# Recognizing a bacterial SET domain methyltransferase

A tryptophan on a short helix, just beyond a loop rich in charged residues, was the most distinctive feature of this site. It belonged to a bacterial SET domain-containing protein-lysine N-methyltransferase, the target of an 82-residue minibinder.

Target sequence: MIEIKKSRYGRGIFASRTIQKGELIHQAPVIVCPGDQYKKLKKTALRNYYFNWGENYDHVAIALGYGSLFNHSYSPNAMFENNLKEETVDFIALKRIKAGEEIFVNYNGDPEDKGPLWFDVW

Starting binder: PGNPLVQLLNKENMKEIVEIIRDAKTVEEAREKIEEVLKRAGLEEEDFRNLLDFLVRWFEVVLKDPSQLNFLIKLGRKAYGV

The predicted pose of the binder on its target:
Amino acid sequence: MIEIKKSRYGRGIFASRTIQKGELIHQAPVIVCPGDQYKKLKKTALRNYYFNWGENYDHVAIALGYGSLFNHSYSPNAMFENNLKEETVDFIALKRIKAGEEIFVNYNGDPEDKGPLWFDVW
Amino acid sequence: PGNPLVQLLNKENMKEIVEIIRDAKTVEEAREKIEEVLKRAGLEEEDFRNLLDFLVRWFEVVLKDPSQLNFLIKLGRKAYGV
């Protein structure tokens, strides 16, 4: 369904076949960091790869699999959702995605959120 | 793609920030008032500077499209309750 190819940021996730609107693209298992580890994590190579995690975002998590390789767009063709029960980040198509197209999510979570990315300032 | 706001601020800081972003008329007014809130948040200097710039960019987004404030409010509710 998906494959890694060269993107403008080095790597990206691309559709290897047509993906239908609403189709589950990927369930990325996460490592949920115990306690408040944001302050430690932000000082490592992983500082831009965590997800806010938990019912009230009191944890951070690192996605495995392809979960941290999806690139950002403010006009995404997919979205991600935290699945607390399964401890996964679920990636779901917002629209039909043709074979060979890159798959983008809005890093803010909500596809319509135009808020700045924190990378732009750190 | 985590959002540092919920990791660096508390309920009271976030509430004040939302009100400033909703109500300020100019970038300079927003920057000054946000700076006052962040001085009370006990942030390291690096976090203070980065967060100030990030929140001013948020103000610019809301100034251009006021409906975008709803996403900042939603984040505060998720992190700190209603």

Every structure and binding outcome here was predicted by computation, and none was measured.

That tryptophan, target W118, met the binder's N-terminal loop and helix 3. Binder helix 4 lay against two target loops, one carrying Y57 and the other running from D110 to K114. Each mutant was made from the best binder so far, called the working design, and compared with it.

## Around target Y57 and D110

The first mutant was Q7->A + K78->I. In the binder's N-terminal loop, Q7 touched target Y38 and hydrogen-bonded to the backbone of Y57, while K78 in helix 4 touched target Y57 and bonded to the backbone of E55. The prediction was that the pair might render the binder less potent than the start. Both replacements kept their tyrosine contacts, but neither side chain could donate a hydrogen bond, which probably accounted for the cost.

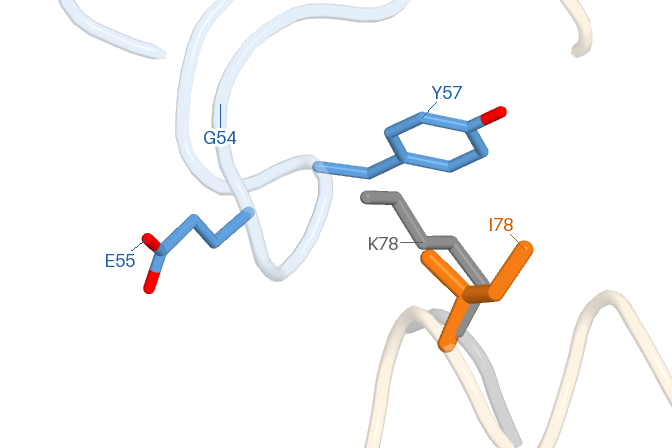
K78->I beside target G54, E55 and Y57, with the old side chain in gray, the new one in orange and target residues in blue. Here and below, any dashes link polar atoms that lie close in one sampled model; the discussion ignores those that don't recur across predictions.

L75->F changed a helix 4 leucine that rested on target Y57. In the model, this variant performed better than the start, and it became the working design. F75 met the same tyrosine, perhaps fitting it better with a broad aromatic face. Elsewhere, binder P4 reached target Y38 and binder N50 reached W118, although Q7 lost its backbone hydrogen bond.

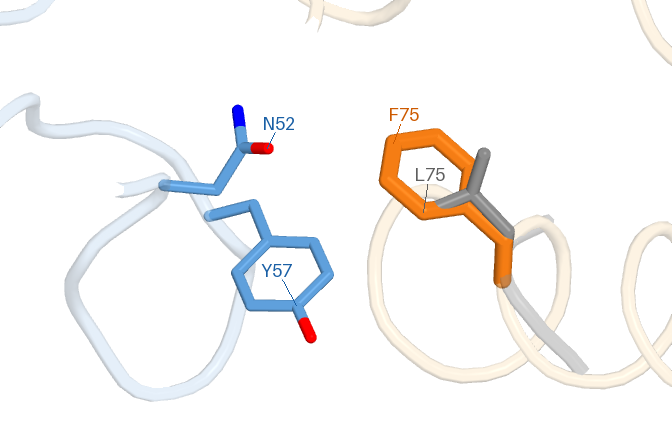
L75->F with target N52 and Y57.

R57->E + F71->Y altered two helices. Binder R57 in helix 3 formed a salt bridge with target D120, bonded to the L117 backbone and touched P116 and V121; F71 in helix 4 lay across target D110, E112 and D113. The pair was predicted to be unfavorable for binding. Y71 kept its neighbors, whereas E57 retained only P116. A carboxylate near D120 was plausibly repelled, though neither mutation was tested alone.

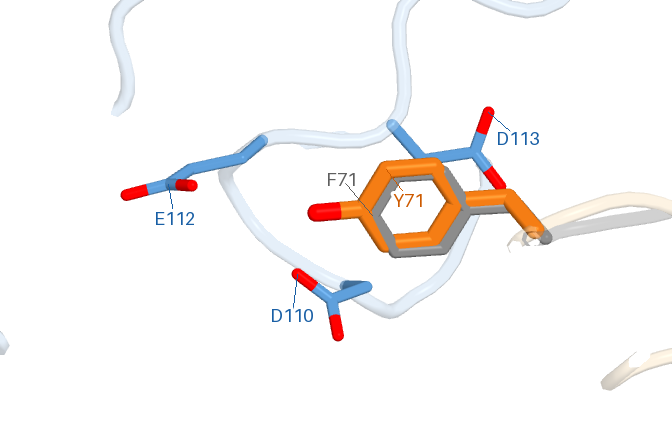
F71->Y with target D110, E112 and D113.

V6->K + L51->A replaced a loop valine touching target Y57 and a helix 3 leucine touching target W118. The computed binding call was a gain, and both mutations were carried forward. K6 still lay against Y57, and added a salt bridge to target D58 and a hydrogen bond to the N56 backbone. A51 stayed on W118. Lysine, a hydrocarbon stem with a charged tip, seemed well suited to a ring beside an acid, but the smaller alanine may also have helped.

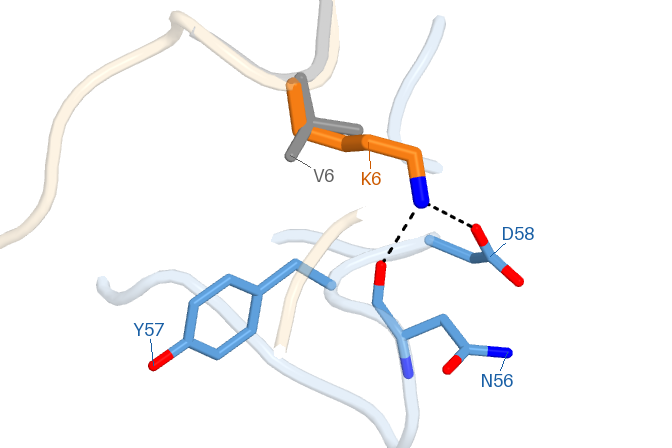
V6->K with target N56, Y57 and D58.

## The N-terminal loop and target Y38

P4->A + A79->R changed the binder proline that spanned target Y38 and W118, and a helix 4 alanine that only grazed target N56 and Y57. The predicted outcome was a strongly destabilized complex. The binder could not be placed reliably, so no new contacts could be read. Losing proline's rigidity may have loosened the loop, or arginine may have crowded the surface near Y57.

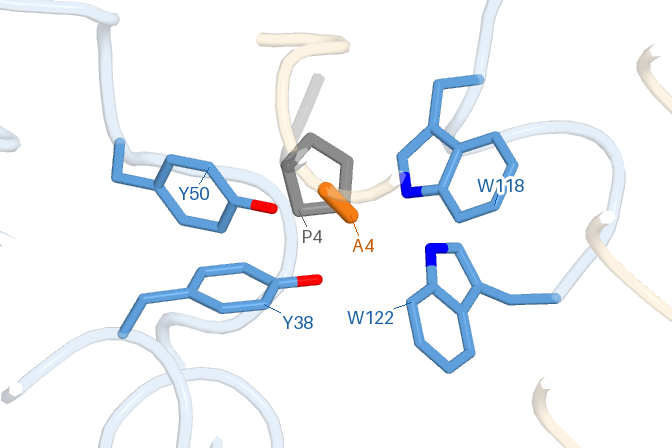
P4->A with target Y38, Y50, W118 and W122.

P4->K + K74->N replaced the same proline along with a helix 4 lysine that paired with target D110. Modelling suggested that these mutations might leave the binder far less potent. K4 kept both aromatic partners, added target Y50 and W122 and bonded to N48, while N74 made no lasting contact. The extra contacts apparently could not offset the loss of the proline ring, the salt bridge or both.

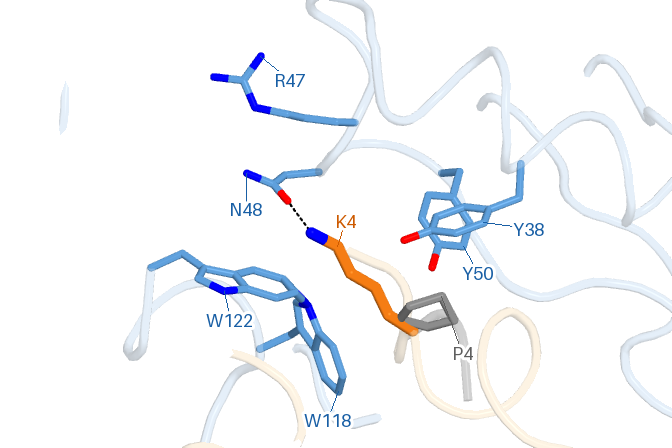
P4->K with target Y38, N48, Y50, W118 and W122.

K6->I + D47->W exchanged two charged binder residues: K6, paired with target D58, and D47 of helix 3, paired with target K42. This variant was predicted to perform far worse than the working design. I6 touched target N52 and Y57, and W47 spread over Y38, K42 and W118. Both salt bridges and the bond to N56 were gone, and nonpolar contact seemed a poor substitute.

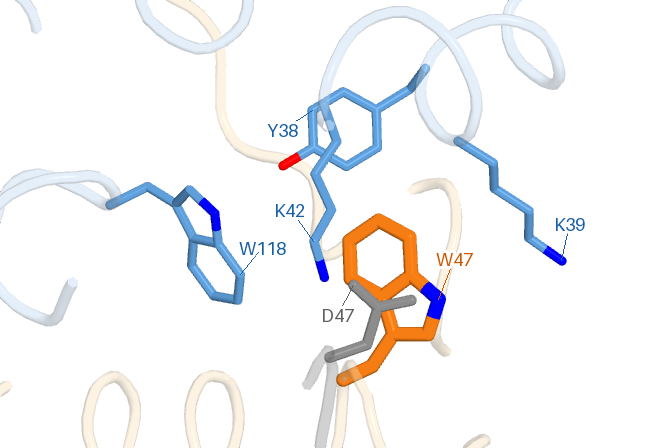
D47->W with target Y38, K39, K42 and W118.

## The target's K114 to W118 stretch and Y57 loop

V61->F enlarged a helix 3 valine that leaned on target K114. The mutation was computed to be unfavorable for binding. F61 extended onto target G115 and P116, but binder Q68 lost its hydrogen bond to the backbone of target E112. The ring may have disturbed the fit of this loop.

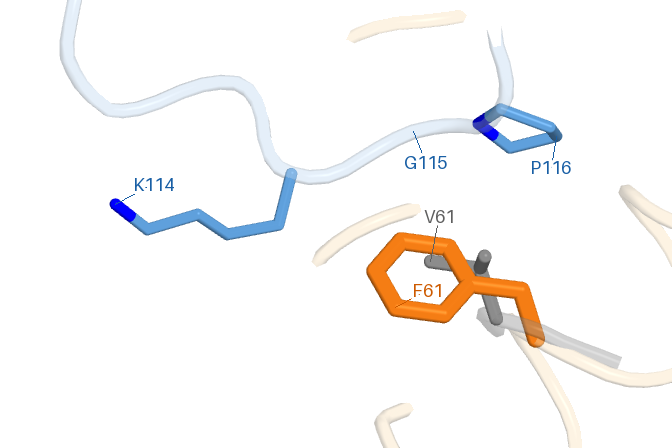
V61->F with target K114, G115 and P116.

K6->L + K78->L replaced both binder lysines flanking target Y57, one linked to N56 and D58, the other to E55. The predicted call was a large loss. L6 touched target N52 and Y57, while L78 scarcely reached E55 or Y57. As with isoleucine at these positions, the likely problem was the lack of an amino group to engage the loop's oxygens.

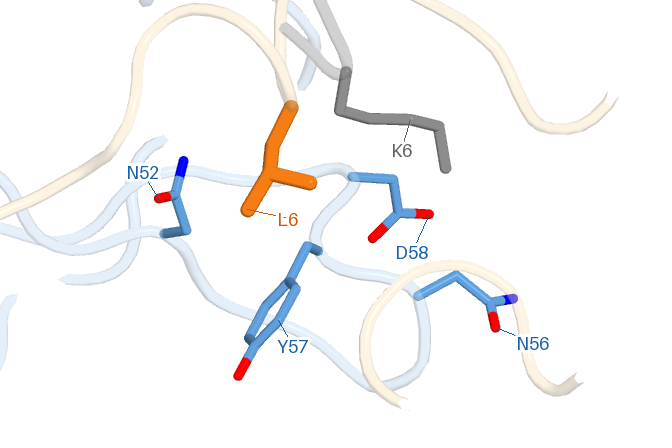
K6->L with target N52, N56, Y57 and D58.

Next came Q7->F + F54->Y. Binder Q7 now touched target G35 and Y38 and again bonded to the Y57 backbone; F54 in helix 3 covered target P116, L117 and W118. The modelled stability of the complex was about unchanged, and the mutations were not kept. F7 gave up the hydrogen bond but reached target V60, and Y54 kept the same partners. Added packing may have balanced the lost bond.

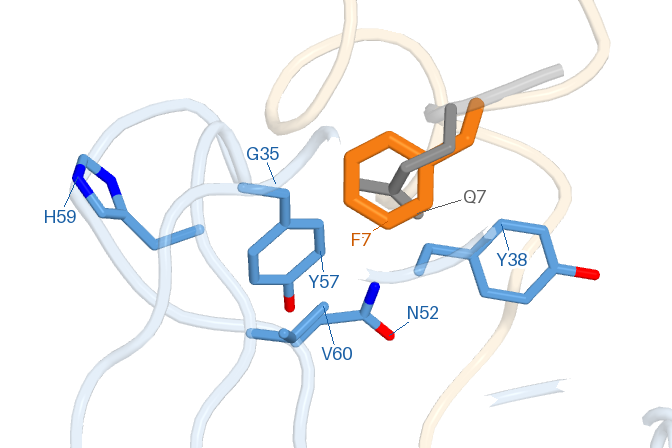
Q7->F with target G35, Y38, Y57 and V60.

L5->I + G76->Y involved a loop leucine that only brushed target W118 and a helix 4 glycine with no persistent target contact. The prediction was that the pair might make the binder more potent, and both mutations entered the working design. I5 remained marginal and Y76 found no steady partner, so the contacts did not explain the gain. Replacing a flexible glycine could have steadied the helix.

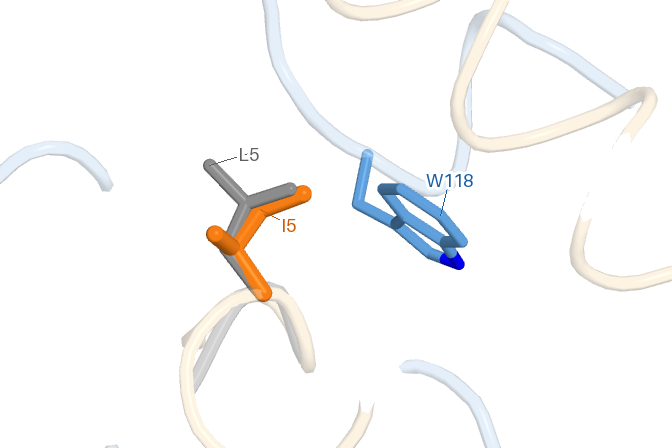
L5->I beside target W118.

A51->Y + F75->V enlarged the binder residue on target W118 and shrank the one on target Y57. In the calculation, this variant performed far worse than the working design. Y51 still met W118, but V75 hardly reached Y57, and binder K6 lost its packing there too. A weakened cluster around Y57 was a plausible cause, as was excess bulk at position 51.

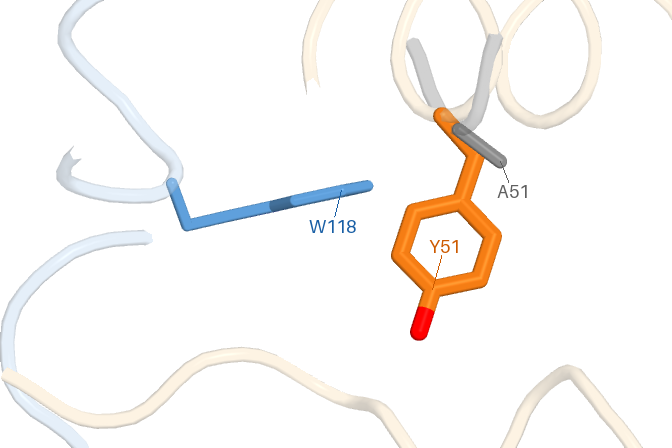
A51->Y beside target W118.

V61->D put an acid in place of the valine touching target K114. It was predicted to be unfavorable for binding. D61 formed no salt bridge with that lysine and only skimmed K114, G115 and P116. Binder W58 lost contact with G115, and Q68 lost its bond to target E112. The position appeared to need compact nonpolar packing more than an opposite charge.

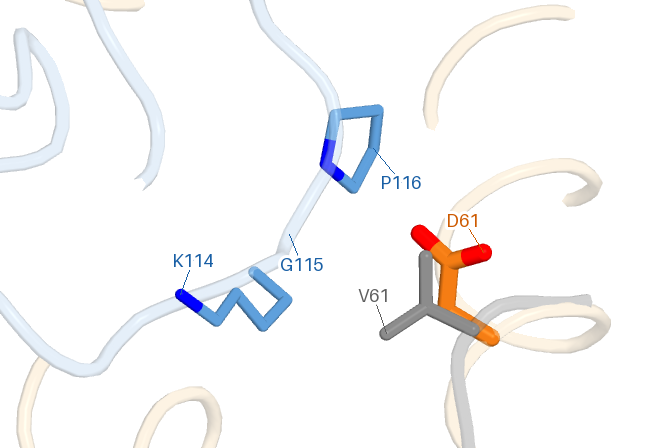
V61->D with target K114, G115 and P116.

F54->I + F71->L made two binder rings aliphatic, one over target P116, L117 and W118, the other over D110, E112 and D113. The computed call was a large loss. I54 traded target L117 for V121, and L71 no longer reached E112. Flat rings probably covered these surfaces better than branched chains, though each position's share remained unknown.

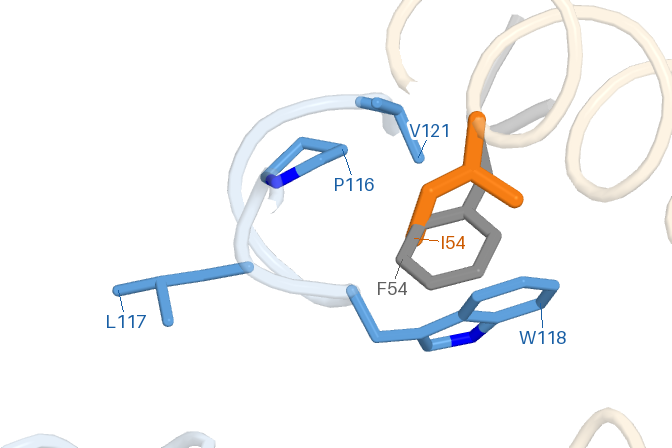
F54->I with target P116, L117, W118 and V121.

A51->V + V61->I modestly enlarged the helix 3 residues touching target W118 and K114. The expected outcome was a less stable complex. V51 stayed on W118, but binder L8 lost that contact, and I61 shifted from K114 to target G115 and P116. This face of the helix may have had little room to spare.

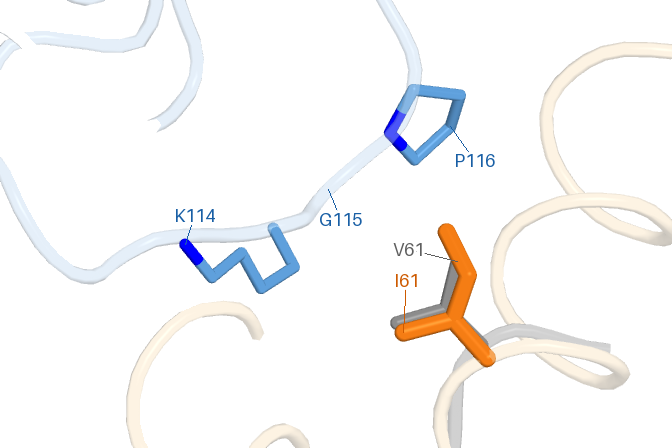
V61->I with target K114, G115 and P116.

N50->D charged a helix 3 residue lying against target W118. The model suggested a binder about as potent as before, and the working design kept asparagine. D50 held the same contact, so the similar shape may have mattered more than the charge.

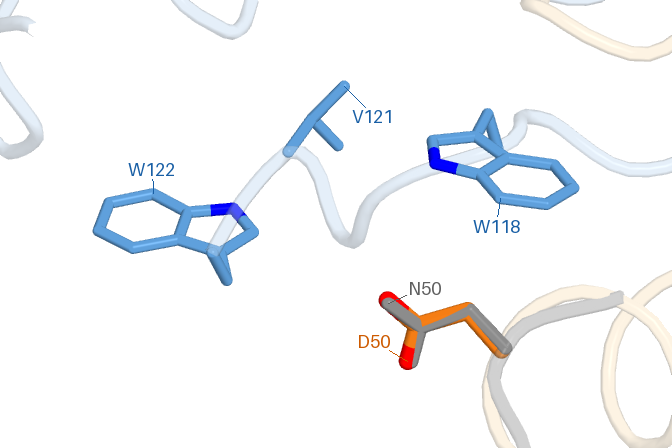
N50->D with target W118, V121 and W122.

## The target backbone at E112, K114 and N52

A51->I + Q68->L changed the alanine on target W118 and a helix 4 glutamine that bonded to the backbones of target E112 and K114. The variant was predicted to perform worse than the working design. L68 touched K114 but could make neither bond. I51 kept W118, while binder N3 and L8 lost it. The missing bonds, crowding near the tryptophan or both could have been responsible.

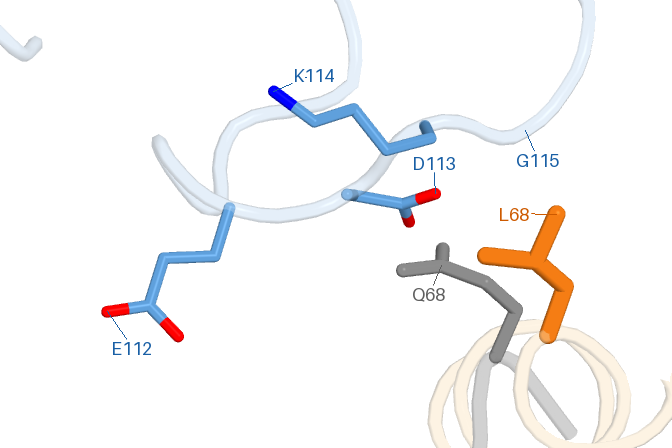
Q68->L with target E112, D113, K114 and G115.

P1->F + N3->L altered the binder's tip, where P1 nestled against target F51, Y107 and F119, and N3 touched target W118 and bonded through its backbone to N52. The pair was computed to be strongly unfavorable for binding. F1 gained a backbone bond with Y107 but lost F119; L3 kept its backbone bond but lost W118. The tip may have depended on reaching that short target helix.

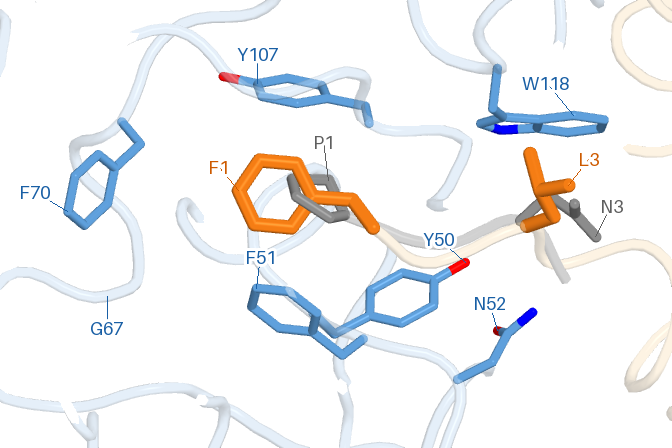
P1->F + N3->L with target Y50, F51, N52, Y107 and W118.

## The whole interface

The best design carried L5->I + V6->K + L51->A + L75->F + G76->Y. It was predicted to bind far better than the start, with a confidently modelled interface.

Final binder: PGNPIKQLLNKENMKEIVEIIRDAKTVEEAREKIEEVLKRAGLEEEDFRNALDFLVRWFEVVLKDPSQLNFLIKFYRKAYGV

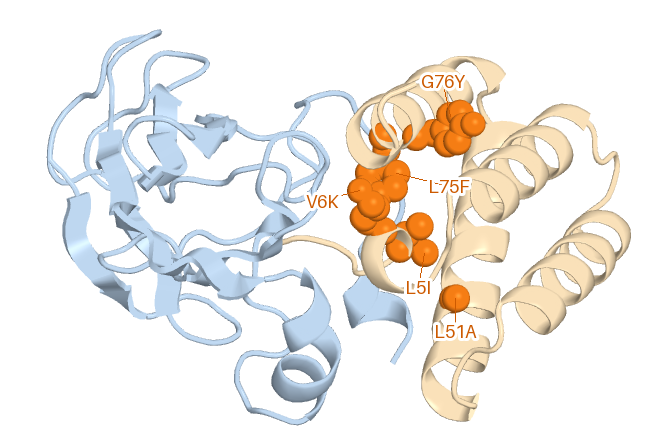
The final complex, with the target in pale blue, the binder in pale orange and side chains that differ from the start as orange spheres.

Around target Y57, the predictions favored phenylalanine at binder position 75, the only gain isolated by a single mutation, with lysines at 6 and 78 to reach target D58 and the loop backbone. Around target W118 and F119, they favored a binder with P1, N3 and P4 intact, a small residue at 51 and an aromatic ring at 54. Along the target's D110 to K114 loop, they favored valine at 61, a hydrogen-bonding glutamine at 68 and phenylalanine at 71. The preferred designs also kept salt bridges from binder K74 to target D110 and from binder D47 to target K42. Most of these preferences were inferred from paired mutations.

Binder positions 7 and 50 tolerated some change, and I5 with Y76 helped for reasons the contacts left open. The predictions argued against trading salt bridges for hydrophobic bulk, replacing the interface phenylalanines with aliphatic residues, and enlarging or acidifying position 61.